Mutants of a nanobody against a bacterial plasmid stabilization protein

The starting design was a nanobody modelled against a bacterial plasmid stabilization system protein, with its CDR1 lying across the target's strands and CDR2 and CDR3 on either side.

Target: MKYQVKPIKPRLSEYLNRYNLFEKWEKAKNFLANDLSHPSLNFEKIILKSTVFYSFRIDKKYRGICVLNKGRMEIILFTNHYK

Starting nanobody: QVQLQESGGGLVQAGGSLRLSCAASGRTFFLLSMGWFRQAPGKEREFVAAINRFGDSTYDADSVKGRFAISRDNAKNTVYLQMNSLKPEDTAVYYCAALLNDDLTTPESSYDYWGQGTQVTVSS

Backbone model:
């Protein structure tokens, strides 16, 4: 299944710029749109209460968190605190 | 899934300060907005302060604005409540709570996870 990745909000663009992650994010975004099983993503499900989130790798230290809804993907945040 | 543990409560003179801590278990702290509530004897639990998951937006109850400050340290999975200029009417059990979304407007019923509470007693 392919997902349309929604434009990220300004706060998230600022995060990417602050940590020099924009180029790595663009690579991850391409995989998210085309191949969720790509090994470099390490795409993982997180269930909290009844809400389903997904984690994906941007580089060795940073991950993105997203939600999926009917062919759309919304990026919620980026973090370096996901084990 | 998520367990919250408050600490730092105690007895303090009016005009004094305390810092409460709330340690969160699990690897999902970074997804949570956090809040502090309090309940005085014979009263309903009331909202004190909240902070979004990013730590860059806070919302304080009018009764504590300017005196209390909420903050968080995502590296330590901990949220804090710095309480200054304490008054006898601040005496209560203080509860840490977690909210799965980032809407800091605050019906208590929206908070999914709660700590056990820590007693703060402010003497005159």
């Amino acid at each position: 299944m392919k997902y349309q990745v929604k434009p990220i909000k300004p706060r998230l663009s600022e995060y990417l710029n602050r940590y020099n992650l924009f180029e790595k994010w663009e690579k991850a975004k391409n995989f998210l749109a085309n191949d969720l099983s790509h090994p470099s993503l390490n795409f993982e499900k997180i269930i909290l209460k009844s809400t389903v989130f997904y984690s994906f790798r941007i580089d060795k230290k940073y991950r993105g968190i997203c939600v999926l809804n009917k062919g759309r993907m919304e990026i919620i945040l980026f973090t370096n605190h996901y084990k | 899934q998520v367990q919250l543990q408050e600490s730092g409560g105690g007895l303090v003179q009016a005009g004094g300060s305390l810092r409460l801590s709330c340690a969160a278990s699990g690897r999902t702290f970074f997804l949570l907005s956090m809040g502090w509530f309090r309940q005085a004897p014979g009263k309903e639990r009331e909202f004190v302060a909240a902070i979004n998951r990013f730590g860059d937006s806070t919302y304080d109850a009018d009764s504590v604005k300017g005196r209390f400050a909420i903050s968080r340290d995502n590296a330590k999975n901990t949220v804090y409540l710095q309480m200054n200029s304490l008054k006898p009417e601040d005496t209560a059990v203080y509860y840490c709570a977690a909210l799965l979304n980032d809407d800091l407007t605050t019906p208590e019923s929206s908070y999914d996870y709660w700590g056990q509470g820590t007693q703060v007693t402010v003497s005159s």

Residues are numbered sequentially along each chain, not by an antibody scheme. In CDR1, F30 lay against target I65, L77, T79 and Y82, L31 against target F53, and T28 against target L48, while R27 hydrogen-bonded to target Y82. In CDR2, F54 met target R11 and L77, and D56 formed a salt bridge with that same arginine. In CDR3, L100 touched target L48 and F53, and D112 and Y113 rested on target K49. Framework residues Q1 and N74 added contacts near target L48 and H81, respectively.

All structures and binding outcomes here were computed, and none was measured. Each mutant was made from, and compared with, the best design so far, called the reference.

Mutant 1. With R27→L + F54→D applied, contact with the target was predicted to weaken. The mutant had no reliable pose, so its new contacts could not be read. Leucine could not keep R27's hydrogen bond to target Y82, and aspartate, though it might pair with target R11, was a poor substitute for a ring lying on target L77. Either loss could have mattered, and the starting design remained the reference.

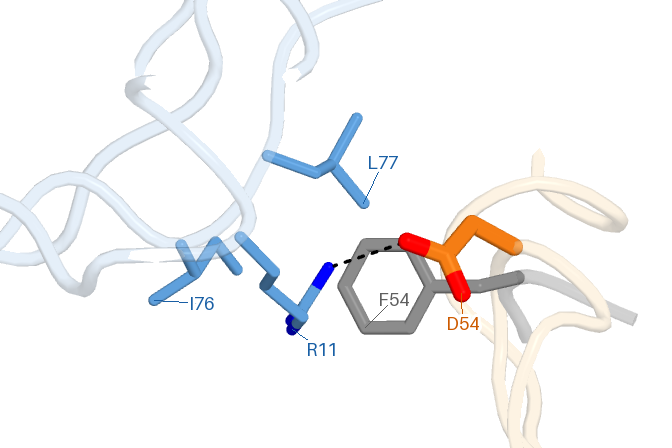
F54→D near target R11, I76 and L77, with the old side chain in gray, the new one in orange and target residues in blue. In every panel, a dashed line is a polar contact in that particular model; the discussion ignores those that don't recur across predictions.

Mutant 2. D56→S was computed to be unfavorable for binding and was dropped. The aspartate had paired with R11 on a target helix, and with serine the nanobody found no dependable placement. Serine is shorter and uncharged, so the lost salt bridge was the likely cause.

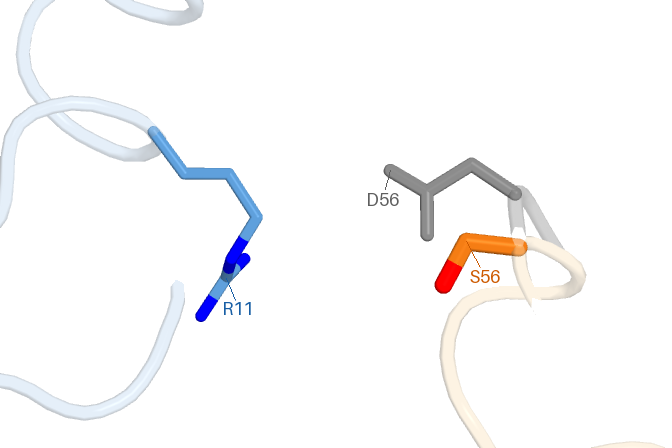
D56→S beside target R11.

Mutant 3. Predicted engagement of the target by the R27→N mutant was about unchanged, and the reference stayed. Arginine had both hydrogen-bonded to and leaned on target Y82, whereas asparagine only grazed target Y82 and K83. That hydrogen bond therefore seemed dispensable, which cast suspicion on F54→D in mutant 1, although leucine at 27 was never tested alone.

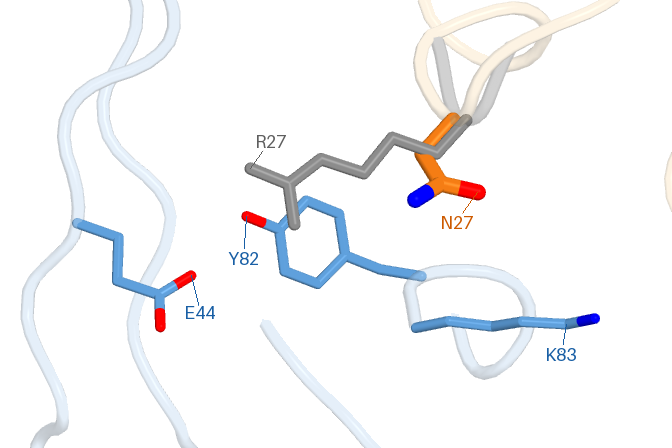
R27→N with target E44, Y82 and K83.

Mutant 4. When it came to N101→H + S110→N, modelled binding improved, and this became the reference. Neither CDR3 position touched the target steadily, before or after. The gains lay elsewhere: binder L31 reached target I65, binder R53 reached target I76, and binder Y113 hydrogen-bonded to the backbone of target K49. A change in how the loop sat might account for this, but the contacts did not show how, or which edit was responsible.

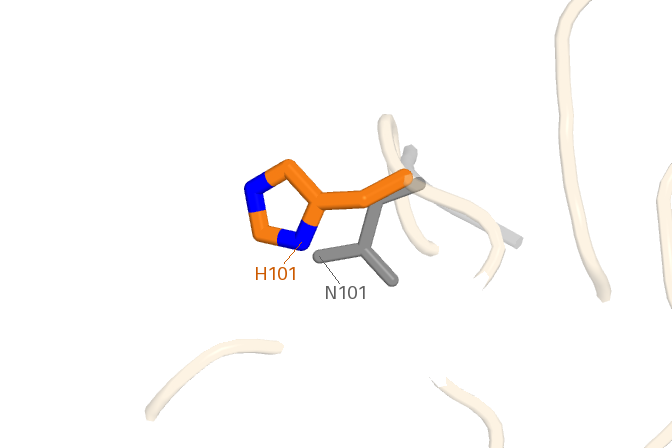
N101→H, with no target residue close enough to draw.

Mutant 5. The R53→M edit severely compromised predicted affinity and was not kept. In the reference this CDR2 arginine lay along target I76 and L77. Methionine might seem well suited to such greasy neighbors, yet it yielded no trustworthy pose. Arginine may have offered a useful combination, a hydrocarbon stem for packing and a charged tip that stays comfortable in water.

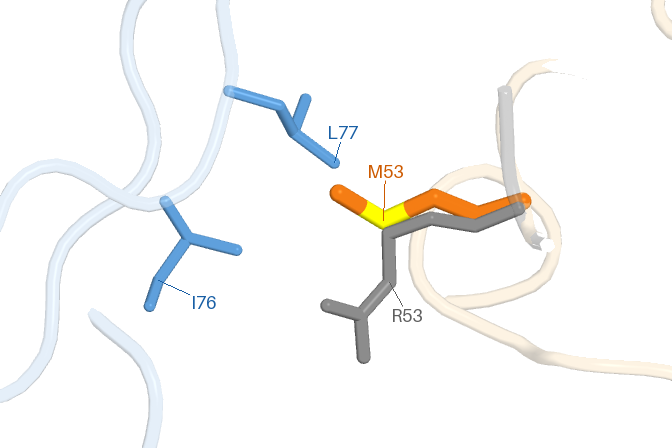
R53→M, laid onto the reference pose, beside target I76 and L77.

Mutant 6. Predicted binding by the F30→Y + F54→L mutant trailed far behind the reference, which was retained. No convincing complex emerged. Tyrosine added a hydroxyl to the ring seated among target I65, L77, T79 and Y82, where it may have lacked room or a partner. Leucine removed the flat face that F54 had offered target R11 and L77. The two effects could not be separated.

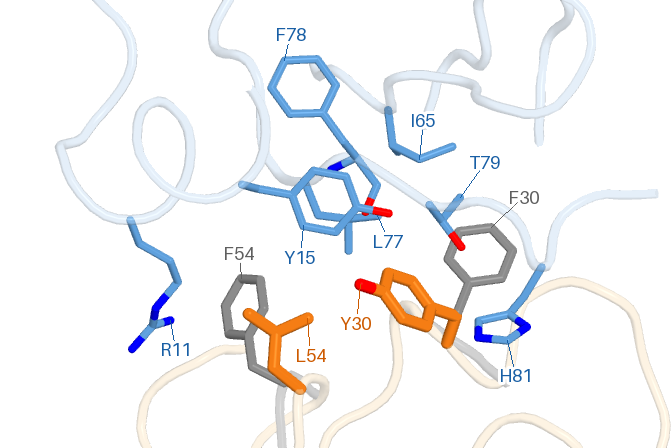
F30→Y + F54→L, laid onto the reference pose, with target residues including R11, I65, L77 and T79.

Mutant 7. With L31→I + Y113→N in place, contact with the target was expected to weaken sharply, and the pair was discarded. Binder L31 had rested on target F53 and I65, and Y113 had lain against target K49 while bonding to its backbone. The mutant's pose was unresolved. Isoleucine moved a branch point, while asparagine gave up both the ring and the reach of tyrosine.

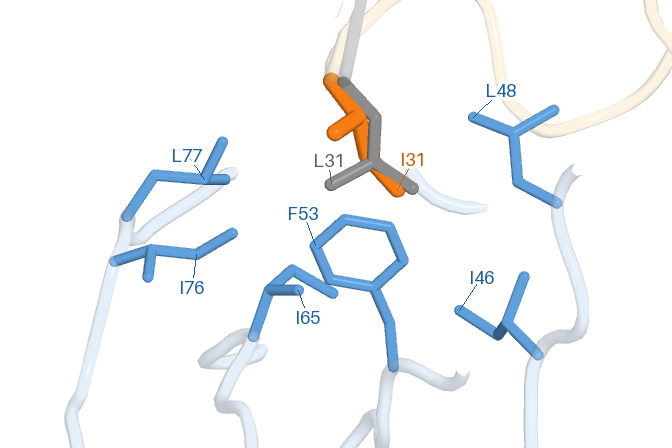
L31→I amid target I46, L48, F53, I65, I76 and L77.

Mutant 8. L31→I alone was roughly neutral for predicted binding and did not replace the reference. Isoleucine kept target F53 and traded target I65 for L48. Meanwhile binder F30 picked up target H81, and binder R53 let go of target I76. This patch apparently accepted either aliphatic shape, so the large loss in mutant 7 probably came from Y113→N, alone or in concert with the isoleucine.

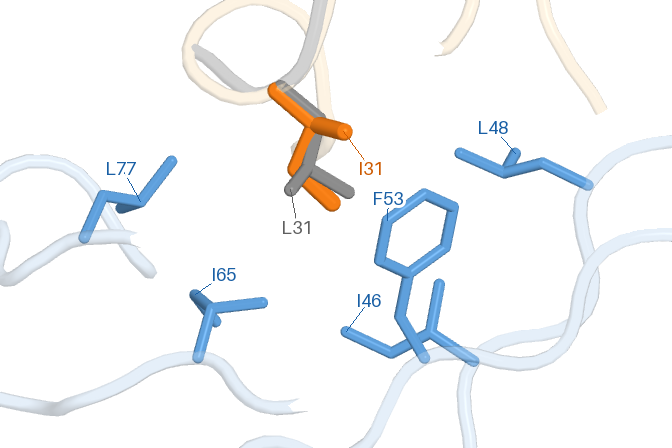
L31→I with target I46, L48, F53, I65 and L77.

Mutant 9. Modelled engagement of the target by the N52→S + L100→F mutant waned greatly, and neither edit was kept. N52 in CDR2 had only brushed target R11, while L100 in CDR3 sat on target L48. The mutant could not be placed with confidence. A rigid ring may have been too bulky at 100, but serine could equally have disturbed the shape of CDR2.

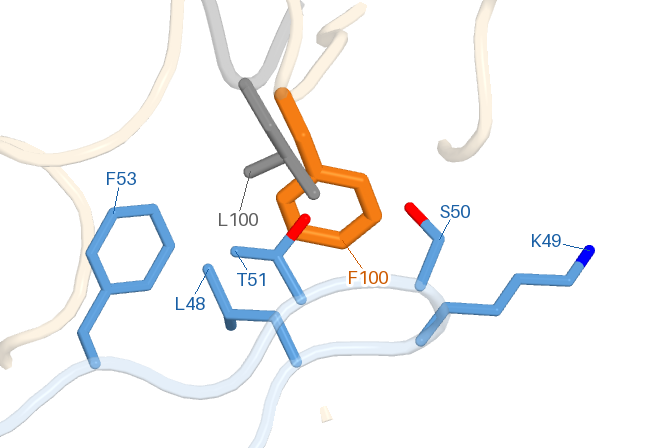
L100→F beside target L48, K49, S50, T51 and F53.

Mutant 10. As for H101→G, computed binding got much worse, and histidine stayed. It had made no lasting contact with the target, so direct contacts did not explain why glycine left the pose uncertain. Glycine frees the backbone, and it may have loosened CDR3 right next to binder L100.

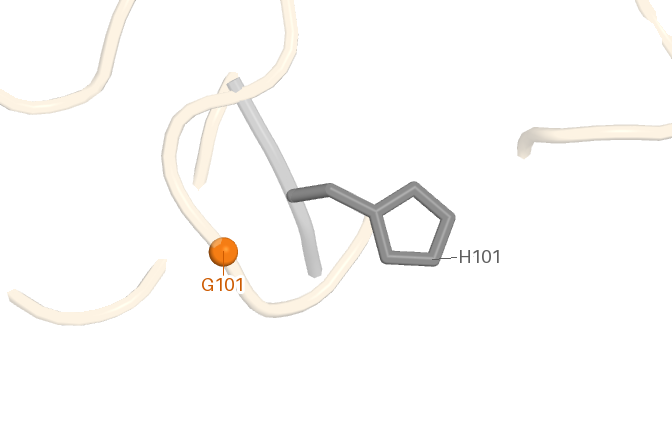
H101→G, laid onto the reference pose, with no target residue near enough to show.

Mutant 11. The R53→I edit reduced predicted affinity, though less drastically than methionine had, and was set aside. Again no credible pose replaced the one with arginine on target I76 and L77. With both a flexible and a branched nonpolar side chain faring worse, hydrophobicity alone seemed insufficient here. Arginine's length or charge probably counted.

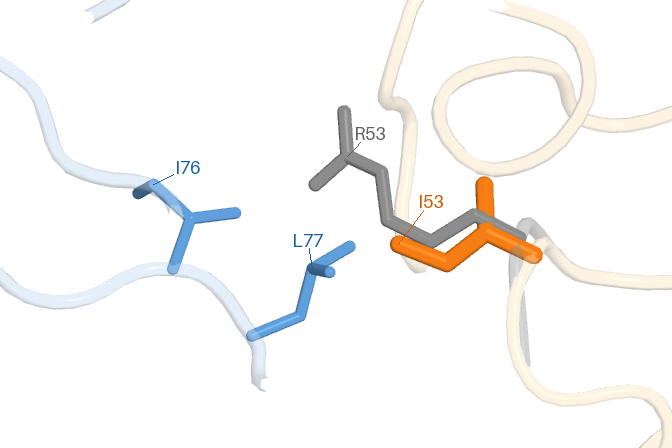
R53→I next to target I76 and L77.

Mutant 12. Binding by the F30→W + N52→S mutant was predicted to fall far short of the reference, and it was not pursued. Its placement was unreliable. Tryptophan may have overfilled the site that F30 occupied among target I65, L77, T79 and Y82. However, N52→S, beside target R11, had also been part of the large loss in mutant 9 and could have contributed.

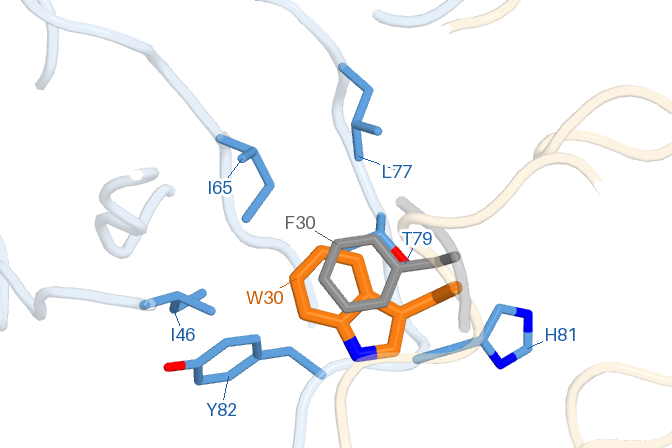
F30→W among target I46, I65, L77, T79, H81 and Y82.

Mutant 13. When F30→W + D56→V was applied, predicted contact with the target weakened markedly, leaving the reference in place. No firm pose was found. The larger ring at 30 now came with a valine that could not form the salt bridge to target R11. Since losing that charge had already been costly in mutant 2, tryptophan could not be assigned the blame.

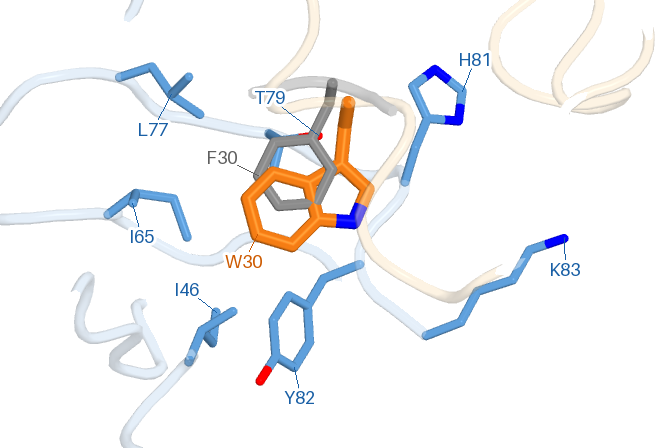
F30→W with target residues including I65, L77, T79 and Y82.

Mutant 14. F30→M + L31→S was strongly unfavorable for modelled binding and was abandoned. Together the original side chains had covered a largely nonpolar stretch running from target F53 through I65 and L77 to Y82. The mutant gave no secure arrangement, plausibly because a flexible chain and a small polar group could not cover that surface as well.

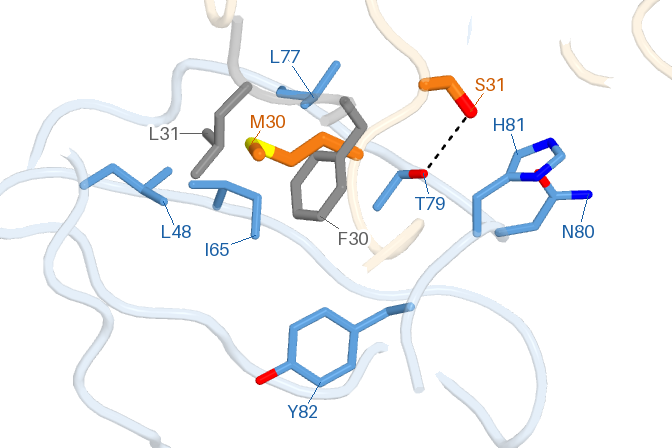
F30→M + L31→S near target residues including L48, I65, L77 and Y82.

Mutant 15. Computed engagement by the F30→A + D112→Q mutant dropped steeply, so the reference held. Alanine removed the ring lying on target I65 and L77. Glutamine removed a negative charge beside target K49, which D112 had contacted through packing and a backbone hydrogen bond. Without a well-defined pose, either change remained a possible cause.

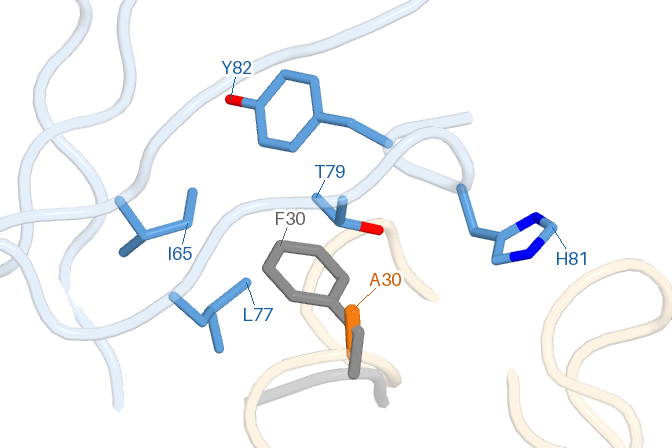
F30→A facing target I65, L77, T79, H81 and Y82.

Mutant 16. In the case of F30→S + D112→G, predicted binding also became far worse, with no settled pose, and the edits were dropped. Serine presumably left the site around target I65 and L77 underfilled, while glycine removed the side chain next to target K49. Every replacement of F30 so far had accompanied a large loss, but always alongside a second edit.

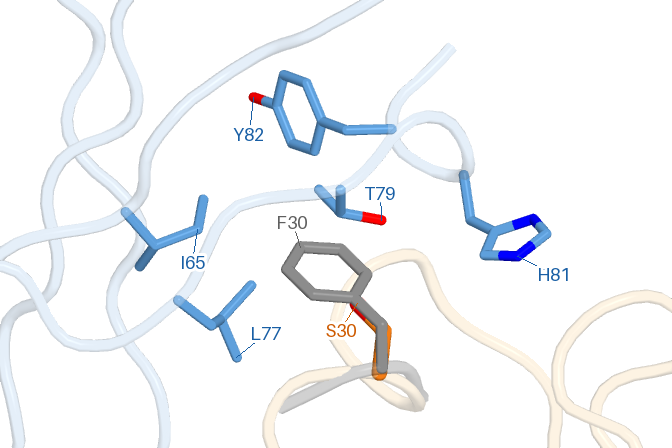
F30→S, laid onto the reference pose, facing target I65, L77, T79, H81 and Y82.

Mutant 17. The T28→F edit greatly boosted predicted affinity and gave a new reference. Threonine had touched only target L48, whereas phenylalanine spanned target I46 and L48, and binder F30 gained contact with target H81. The ring probably buried nonpolar strand surface that the small, partly polar threonine had left open, extending the CDR1 patch without displacing its neighbors.

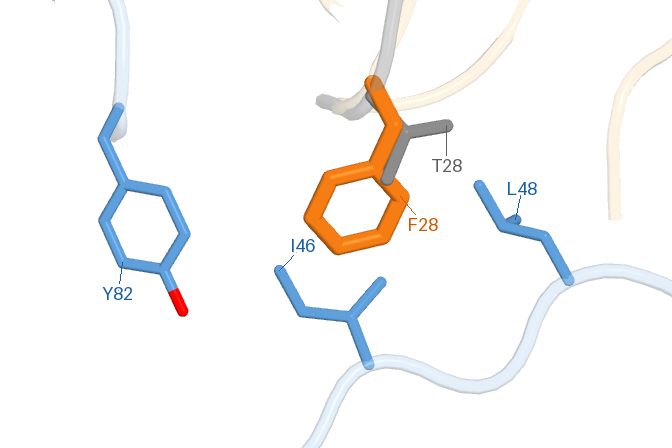
T28→F with target I46, L48 and Y82.

The best design overall was mutant 17, carrying T28→F + N101→H + S110→N. Its predicted binding was far better than that of the starting design, although the modelled interface was only moderately certain.

Final nanobody: QVQLQESGGGLVQAGGSLRLSCAASGRFFFLLSMGWFRQAPGKEREFVAAINRFGDSTYDADSVKGRFAISRDNAKNTVYLQMNSLKPEDTAVYYCAALLHDDLTTPESNYDYWGQGTQVTVSS

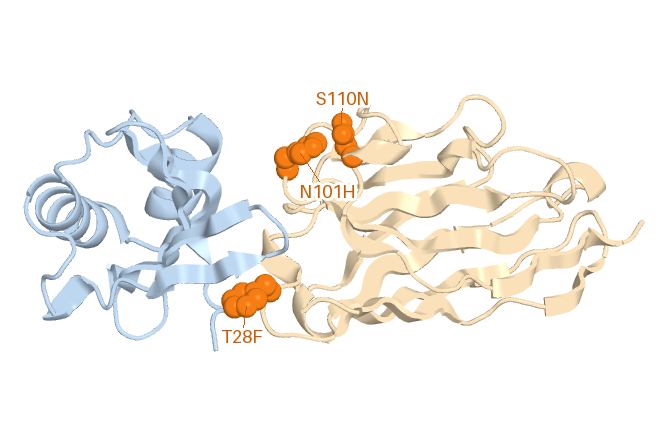
The whole final complex, with the target in pale blue, the nanobody in pale orange and side chains that differ from the start as orange spheres.

Above all, the predictions favored nonpolar coverage of the target's strands. Binder position 28 did best with an aromatic ring over target I46 and L48. Position 30 appeared to want phenylalanine against target I65, L77, T79, H81 and Y82, though it was never changed alone. Position 31 took leucine or isoleucine against target F53, and binder L100 completed the patch on target L48, T51 and F53.

Around that core, the models favored arginine at binder position 53 along target I76 and an acidic residue at 56 for target R11. Less directly, they supported phenylalanine at 54 on target R11 and L77, and D112 and Y113 against target K49. Binder R27, which ended up bonded to the backbone of target K83, had earlier tolerated asparagine. The changes to avoid, on these predictions, were removing the charge at 56, making 53 purely hydrophobic, putting glycine at 101 and, more tentatively, replacing the rings at 30, 54 and 113.